# Editing a minibinder against a DUF3127 domain-containing protein

The target, a DUF3127 domain-containing protein or one domain of it: MMCEIKGRITADLGVRRGTTRQGTDYEIREYLITEQTQFGKSMAFTMFSNDGPIKEPLCVGDDVTVYFNVSAKEYTDKDGKKKWFNSVQAWKIQK

The starting minibinder, 83 residues long: MIVDVDFDNDKPSVFAVTLDDGRTYDVHLFYREEDQRLYGIIEDEDGKLYLPVFQVELEDGDVVTLDVSEGDISFKLKLNVRR

Predicted structure:
């Protein structure tokens, strides 16, 4: 499935960094992209780096194309009910 | 497997998981309370990283089971939540 959206970064939803036990530095960033059309939709997505800080982090106001994957992540809650979340992860950003 | 996790602050819950076949993973769990997202950073023995993300409301004393299915890994992770 080809997933891409062209729009403007309209929110920076945060960053988290850490180092694994094997010494790998990672960074997770999340953003909101909004299509710049009359009835444009917004999409929240994650960017993930396993080799230190993301070299070209996005800023609010950037016009980009985001290429992403969507996958459902399942969990079972305290009452035994299965629930799903559509995880949206970027694999390429084009300015 | 069952893991006690504490999400009182911004620190990750960090632990190792060993499957029945001997495969071992390093797991870091972060919980973002603003939108109730649980991020898993999972590292296999070859250093490959996986980032499953869940949307889950967690309360103190909850027991939840995550289905970690990402790329070529698949296992269930049962959490005893402390808050």
């Amino acid at each position: 499935m080809m997933c891409e959206i062209k729009g403007r970064i309209t929110a920076d939803l945060g960053v988290r960094r850490g180092t694994t036990r094997q010494g790998t530095d990672y960074e997770i960033r999340e953003y909101l992209i909004t299509e710049q059309t009359q009835f444009g939709k917004s999409m929240a997505f994650t960017m993930f780096s396993n080799d230190g800080p993301i070299k070209e982090p996005l800023c609010v106001g950037d016009d980009v194309t985001v290429y992403f994957n969507v996958s459902a992540k399942e969990y079972t809650d305290k009452d035994g009910k299965k629930k799903w979340f559509n995880s949206v992860q970027a694999w390429k950003i084009q300015k | 497997m069952i893991v006690d996790v504490d999400f009182d602050n911004d620190k990750p819950s960090v632990f190792a998981v060993t499957l029945d076949d001997g495969r071992t993973y390093d797991v870091h769990l972060f919980y973002r309370e603003e939108d109730q997202r649980l991020y898993g950073i999972i590292e296999d023995e070859d250093g490959k990283l996986y980032l499953p993300v869940f949307q889950v409301e967690l309360e103190d004393g909850d027991v939840v089971t995550l289905d970690v299915s990402e790329g070529d890994i698949s296992f269930k992770l049962k959490l005893n939540v402390r808050r």

The site consists mostly of target strands, where Tyr26, Ile28, Phe48, Tyr75 and Phe85 offer nonpolar surface among charged residues such as Arg16, Glu30 and Lys73. Binder strands 3 to 5 cover this surface, while strand 6 pairs with the target backbone at Glu74 and Thr76. Nothing here comes from an experiment: structures and binding effects alike are computed.

## Trial 1

The binder takes valine in place of both Ile41 and Asp67, and the computed result is tighter binding. On strand 4, Val41 still meets target Tyr26 but gives up target Ile28. On strand 6, Val67 keeps the backbone hydrogen bond to target Glu74 without putting a negative charge beside it. Relief of that repulsion is a plausible cause, though neither edit is tested alone. Both are carried forward.

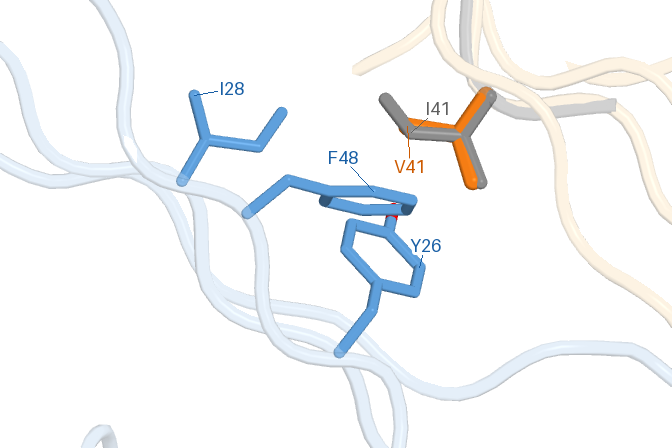
Valine in place of Ile41 near target Tyr26, Ile28 and Phe48, with the old side chain gray, the new one orange and target residues blue. Throughout, dashed lines are the polar contacts of just the one model drawn; the text follows the consensus of the predictions, so the two can differ.

## Trial 2

Threonine in place of His28, with serine in place of Pro52, is predicted to be favorable. Thr28 on strand 3 loses histidine's hydrogen bond to target Tyr26, and position 52 has no lasting contact either way. Any benefit may be indirect, since binder Val14 now reaches target Arg21 and binder Asp26 hydrogen-bonds to target Gln22. Both edits join the running best.

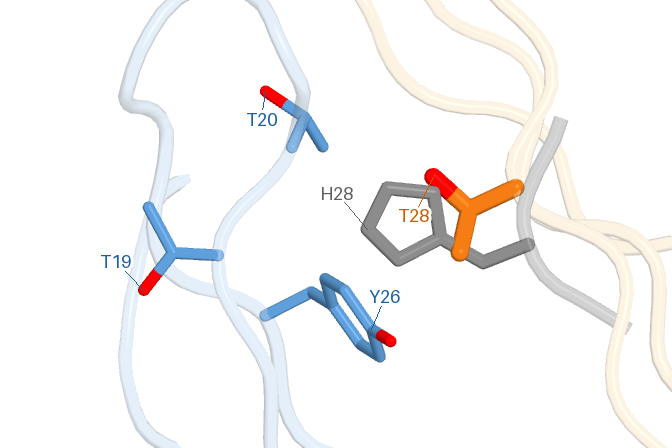
Threonine in place of His28, with target Thr19, Thr20 and Tyr26.

## Trial 3

With glutamine in place of Val64 and asparagine in place of Thr65, the modelled interaction is undermined. These strand 6 positions keep their contacts with target Asp77 and Thr76, but binder Phe54 leaves target Glu74 and binder Asp62 leaves target Lys78. Removing beta-branched side chains, which suit strands, may loosen this edge. Neither edit is kept.

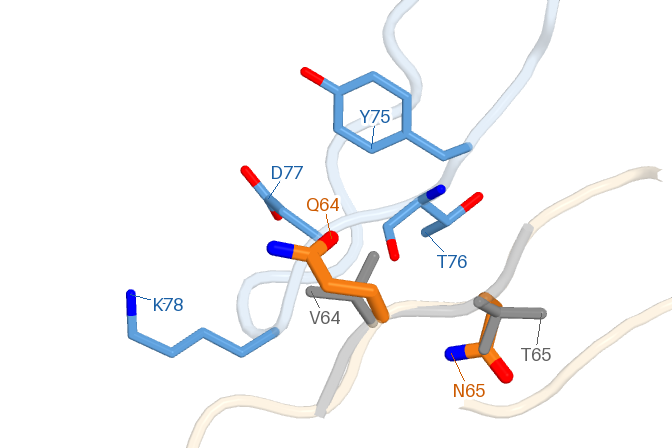
Glutamine in place of Val64 and asparagine in place of Thr65, alongside target Tyr75 through Lys78.

## Trial 4

The variant with threonine in place of Asp26 and proline in place of Leu51 is expected to bind far less tightly than the running best. Thr26 forfeits a salt bridge to target Arg21. On strand 5, Pro51 loses target Ile28 and the backbone hydrogen bond to target Gln89, consistent with proline's missing amide hydrogen and poor fit in strands. Both are dropped.

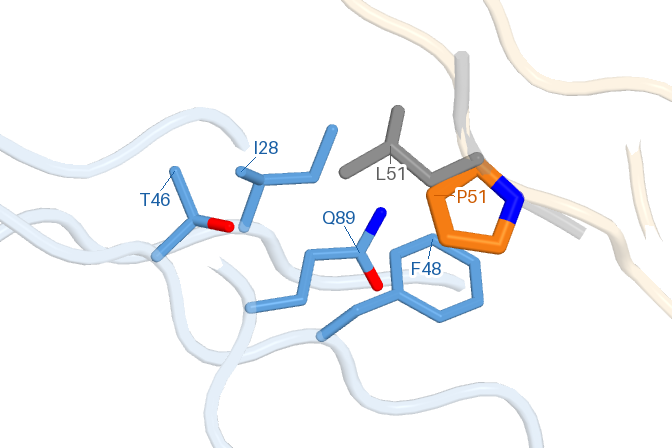
Proline in place of Leu51, with target Ile28, Phe48 and Gln89.

## Trial 5

If the binder takes aspartate in place of Ala16 and asparagine in place of Leu49, the complex is predicted to form less readily. Asp16 on strand 2 gains a salt bridge to target Arg21. Asn49 on strand 5 hydrogen-bonds to target Asn50 but no longer covers target Thr20 and Thr24. The new polar contacts apparently cannot replace leucine's packing, and the running best stands.

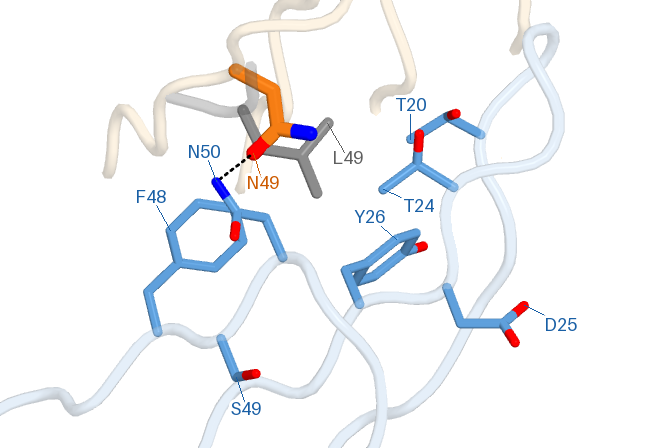
Asparagine in place of Leu49, with target Thr20, Thr24, Phe48 and Asn50.

## Trial 6

Arginine in place of Leu51 and leucine in place of Phe54 give much weaker computed binding. Arg51 retains target Phe48 but loses Ile28 and Gln89, while Leu54, on the same strand, trades target Glu74 for Phe85. A charge on this nonpolar patch is probably costly, though either edit could contribute. Both are discarded.

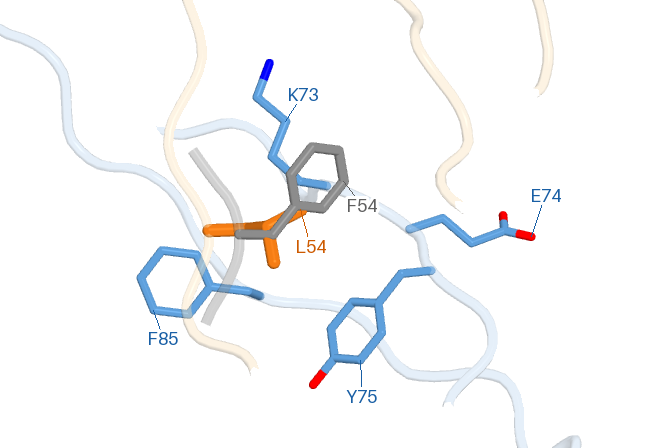
Leucine in place of Phe54, with target Lys73, Glu74, Tyr75 and Phe85.

## Trial 7

Alanine in place of Phe15, with arginine in place of Asp35, has essentially no predicted effect. Position 15 only grazes target Arg21 in either form. In its loop, Arg35 turns a repulsion with target Glu30 into a salt bridge and touches target Leu13. That attractive chemistry brings no net gain, and neither edit is adopted.

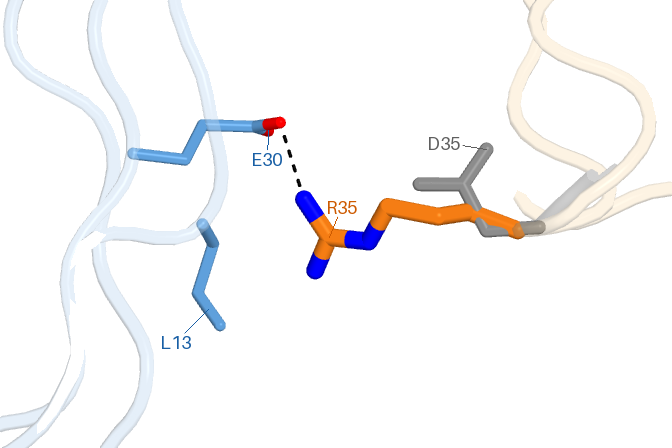
Arginine in place of Asp35, with target Leu13 and Glu30.

## Trial 8

Once aspartate stands in place of Glu34 and lysine in place of Thr65, the predicted interaction weakens. Loop residue 34 goes from no stable contact to brushing target Arg16. Lys65 pairs its backbone with target Glu74 instead of Thr76, and binder Val64 leaves target Asp77, suggesting that strand 6 has slipped. The running best is unchanged.

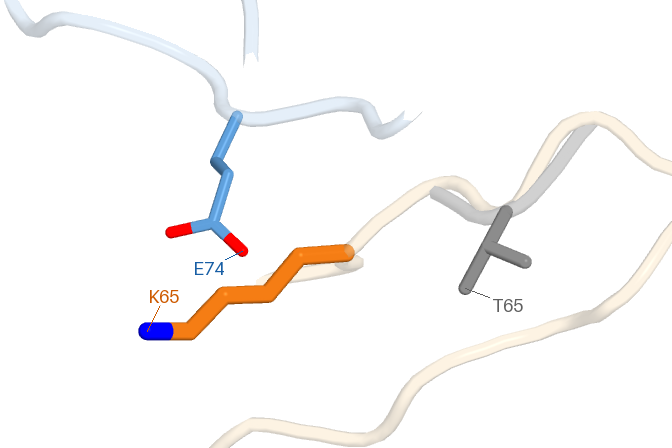
Lysine in place of Thr65 near target Glu74, with the old binder overlaid on the new pose.

## Trial 9

A binder with glutamate in place of Asp26 and proline in place of Leu51 is expected to hold the target far less tightly. Glu26 preserves the salt bridge to target Arg21, though not the bond to Gln22. Pro51 loses target Ile28 and Gln89. As the edit shared with trial 4, proline is the likelier culprit. Neither edit stays.

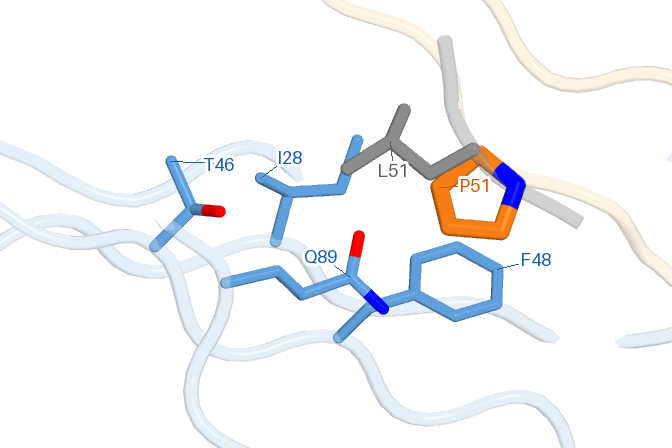
Proline in place of Leu51, beside target Ile28, Thr46, Phe48 and Gln89.

## Trial 10

Given threonine in place of Leu19 and isoleucine in place of Thr28, the modelled complex forms about as readily. Position 19 on strand 2 stays out of the interface. Binder Ile28 rests against target Thr20, which threonine only skimmed, but binder Phe30 loses target Tyr26, perhaps offsetting that. The running best remains.

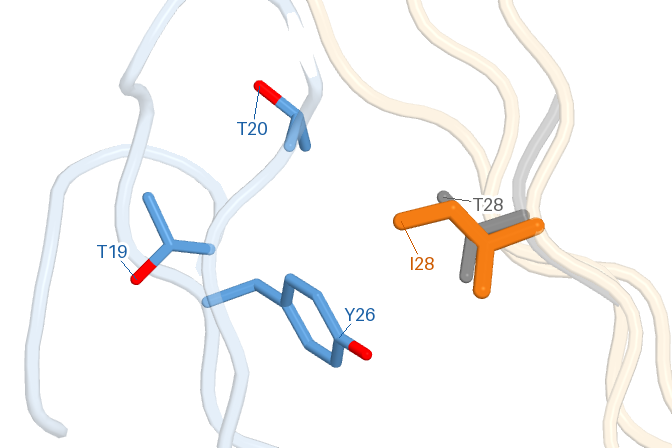
Isoleucine in place of Thr28, with target Thr19, Thr20 and Tyr26.

## Trial 11

For aspartate in place of Pro12 and isoleucine in place of Thr65, computed binding is about the same. Loop residue Asp12 adds a salt bridge to target Arg16, and Ile65 maintains backbone pairing with target Thr76. Isoleucine is beta-branched like threonine, which may explain the contrast with trials 3 and 8. Neither edit is retained.

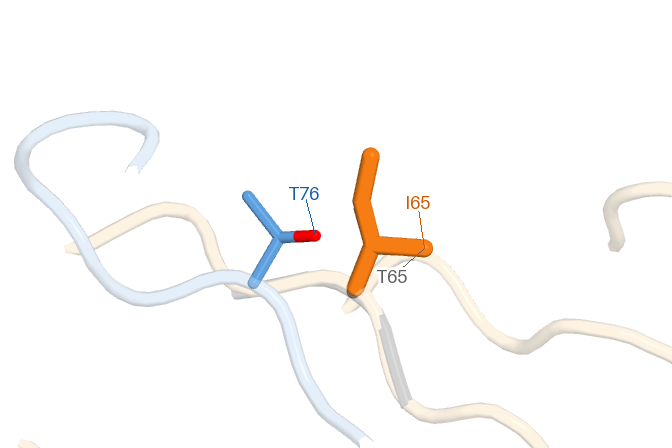
Isoleucine in place of Thr65, with target Thr76.

## Trial 12

Asparagine in place of Tyr50, with glycine in place of Val53, is predicted to be strongly unfavorable. Binder Asn50 makes firmer contact with target Phe48, but Gly53 has no side chain to lay against target Phe85. Binder Leu51 also loses its backbone bond to target Gln89, so strand 5 may be loosening. Both edits are set aside.

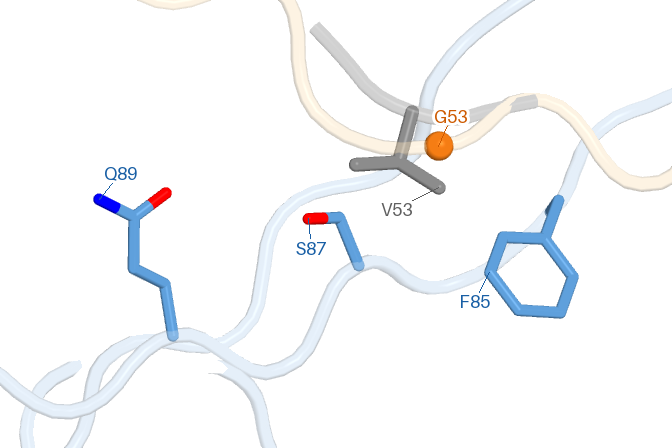
Glycine in place of Val53, with target Phe85, Ser87 and Gln89.

## Trial 13

With tyrosine in place of both Arg37 and Glu43, the modelled interaction suffers. On strand 4, Tyr37 still touches target Glu30 and Phe85 but cannot form arginine's salt bridge. Tyr43 stays against target Gln22 but loses the hydrogen bonds to target Thr20 and Thr24. Aromatic bulk seems a poor substitute for these polar pairings, and the edits are dropped.

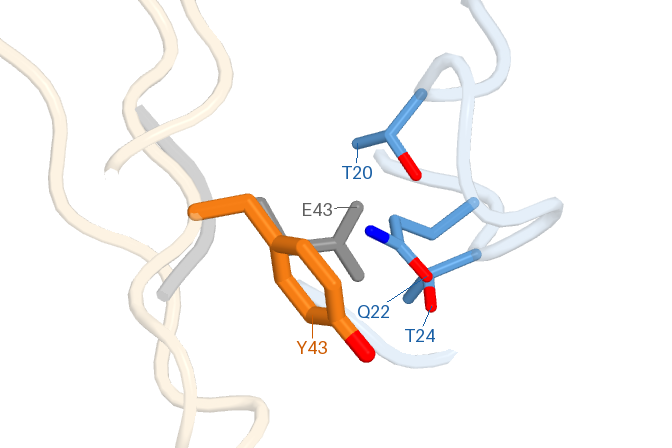
Tyrosine in place of Glu43, with target Thr20, Gln22 and Thr24.

## Trial 14

The variant with arginine in place of Asp35 and tyrosine in place of Gly47 is expected to bind about as well as the running best. Arg35 again bridges to target Glu30, and Tyr47 on strand 5 leans on target Gln22, which glycine hardly reached. The contacts do not explain why these additions yield nothing. Neither is carried forward.

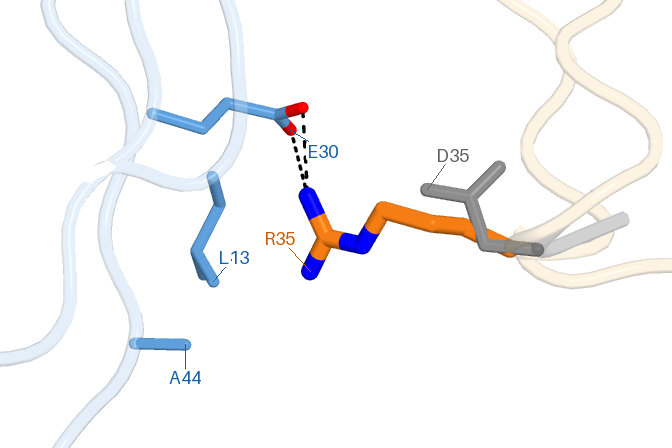
Arginine in place of Asp35, with target Leu13, Glu30 and Ala44.

## Trial 15

If glutamate goes in place of Arg32 and glutamine in place of Leu51, the complex is predicted to form less readily. Glu32 on strand 3 converts repulsion with target Arg16 into a salt bridge, while binder Tyr39 loses its hydrogen bond to target Glu30. Gln51 keeps target Ile28 and Phe48, possibly why the setback is smaller than with proline or arginine, but is a polar partner for them. Both edits are discarded.

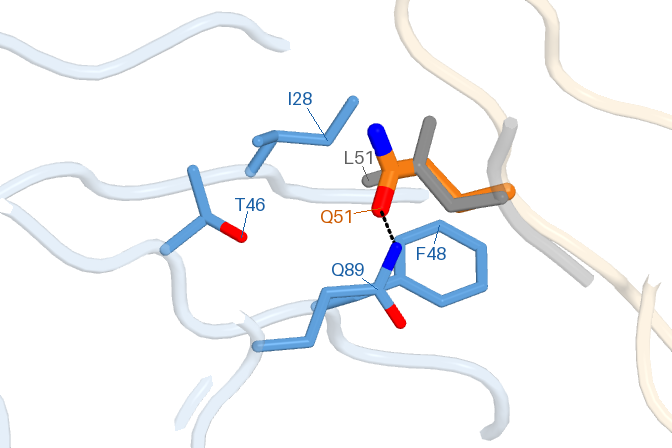
Glutamine in place of Leu51, with target Ile28, Phe48 and Gln89.

## Trial 16

Computed binding is far weaker with phenylalanine in place of Val53 and glycine in place of Val56. Phe53 reaches beyond target Phe85 to Lys73 and Ser87, while Gly56 abandons target Tyr75. Binder Leu51 loses its backbone bond to target Gln89. Crowding, added flexibility or both could disturb strand 5, and the running best stands.

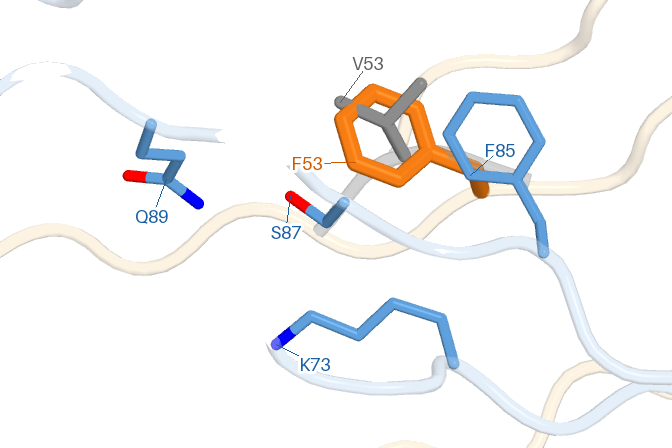
Phenylalanine in place of Val53, with target Lys73, Phe85 and Ser87.

## Trial 17

Threonine in place of Glu45, with phenylalanine in place of Gln55, is predicted to be roughly neutral. Loop position 45 still only brushes target Gln22. Phe55 keeps glutamine's contact with target Phe85 and its bond to target Tyr75, which uses backbone and so may tolerate different side chains. Neither edit is kept.

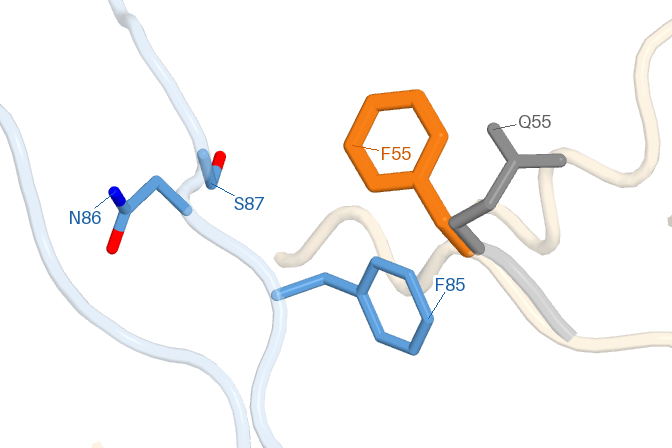
Phenylalanine in place of Gln55, with target Phe85, Asn86 and Ser87.

## Trial 18

With asparagine in place of Asp8 and leucine in place of Val27, the modelled interaction is preserved. These positions, on strands 1 and 3, make no persistent target contact before or after, which probably explains the tolerance. The running best is unchanged.

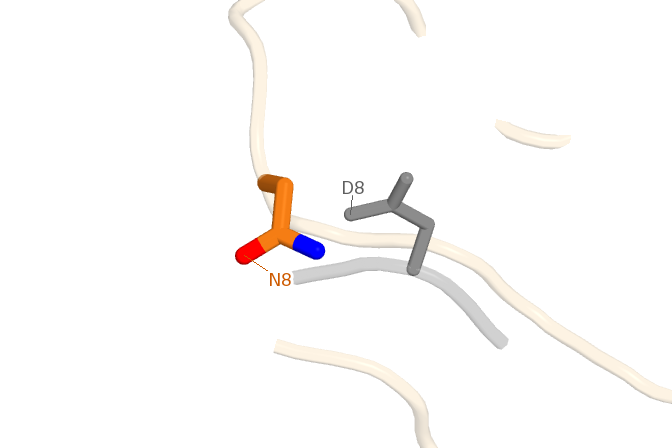
Asparagine in place of Asp8, with the old binder overlaid on the new pose and no target residue near enough to draw.

## Trial 19

The variant with methionine in place of Phe54 and glutamine in place of Thr65 is expected to bind less tightly. Met54 exchanges target Glu74 for Phe85, and Gln65 stays paired with target Thr76. Binder Val53, Gln55 and Val64 lose their respective links to target Phe85, Tyr75 and Asp77, suggesting poorer seating of strands 5 and 6. Both edits are dropped.

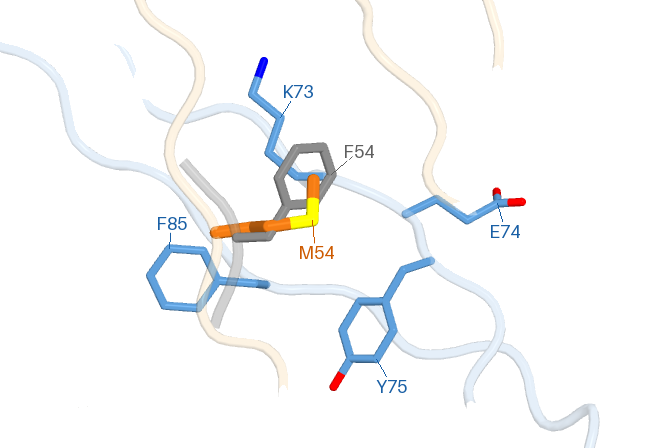
Methionine in place of Phe54, with target Lys73, Glu74, Tyr75 and Phe85.

## What this target wants

The overall best comes from trial 2, carries Thr28, Val41, Ser52 and Val67, and is predicted to bind far better than the start, with a confidently modelled interface.

Its sequence: MIVDVDFDNDKPSVFAVTLDDGRTYDVTLFYREEDQRLYGVIEDEDGKLYLSVFQVELEDGDVVTLVVSEGDISFKLKLNVRR

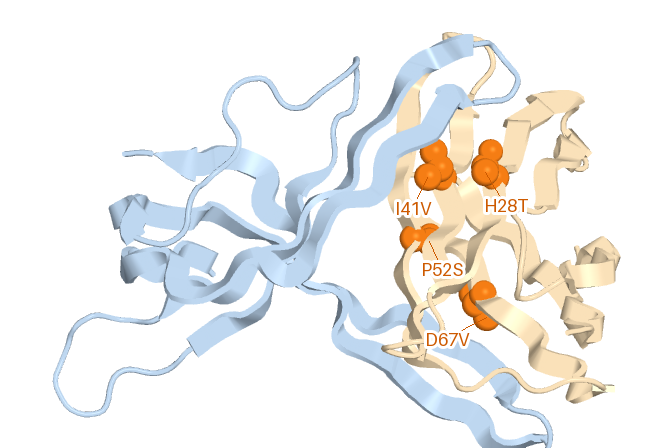
The final complex, with the target pale blue, the binder pale orange and side chains that differ from the start as orange spheres.

Because edits came in pairs, preferences at single positions are inferences. The predictions favor a largely nonpolar binder strand 5: Leu49 and Leu51 around target Phe48, Val53 against target Phe85, and Phe54 and Val56 along target Tyr75. On strand 6 they favor beta-branched residues at 64, 65 and 67, with no negative charge facing target Glu74. On strand 4 they favor keeping Arg37 opposite target Glu30 and Glu43 bonded to target Thr20 and Thr24.

Extra salt bridges around the rim bring no evident predicted gain. Above all, the predictions favor avoiding proline or arginine at binder position 51 and glycine in place of the strand 5 valines.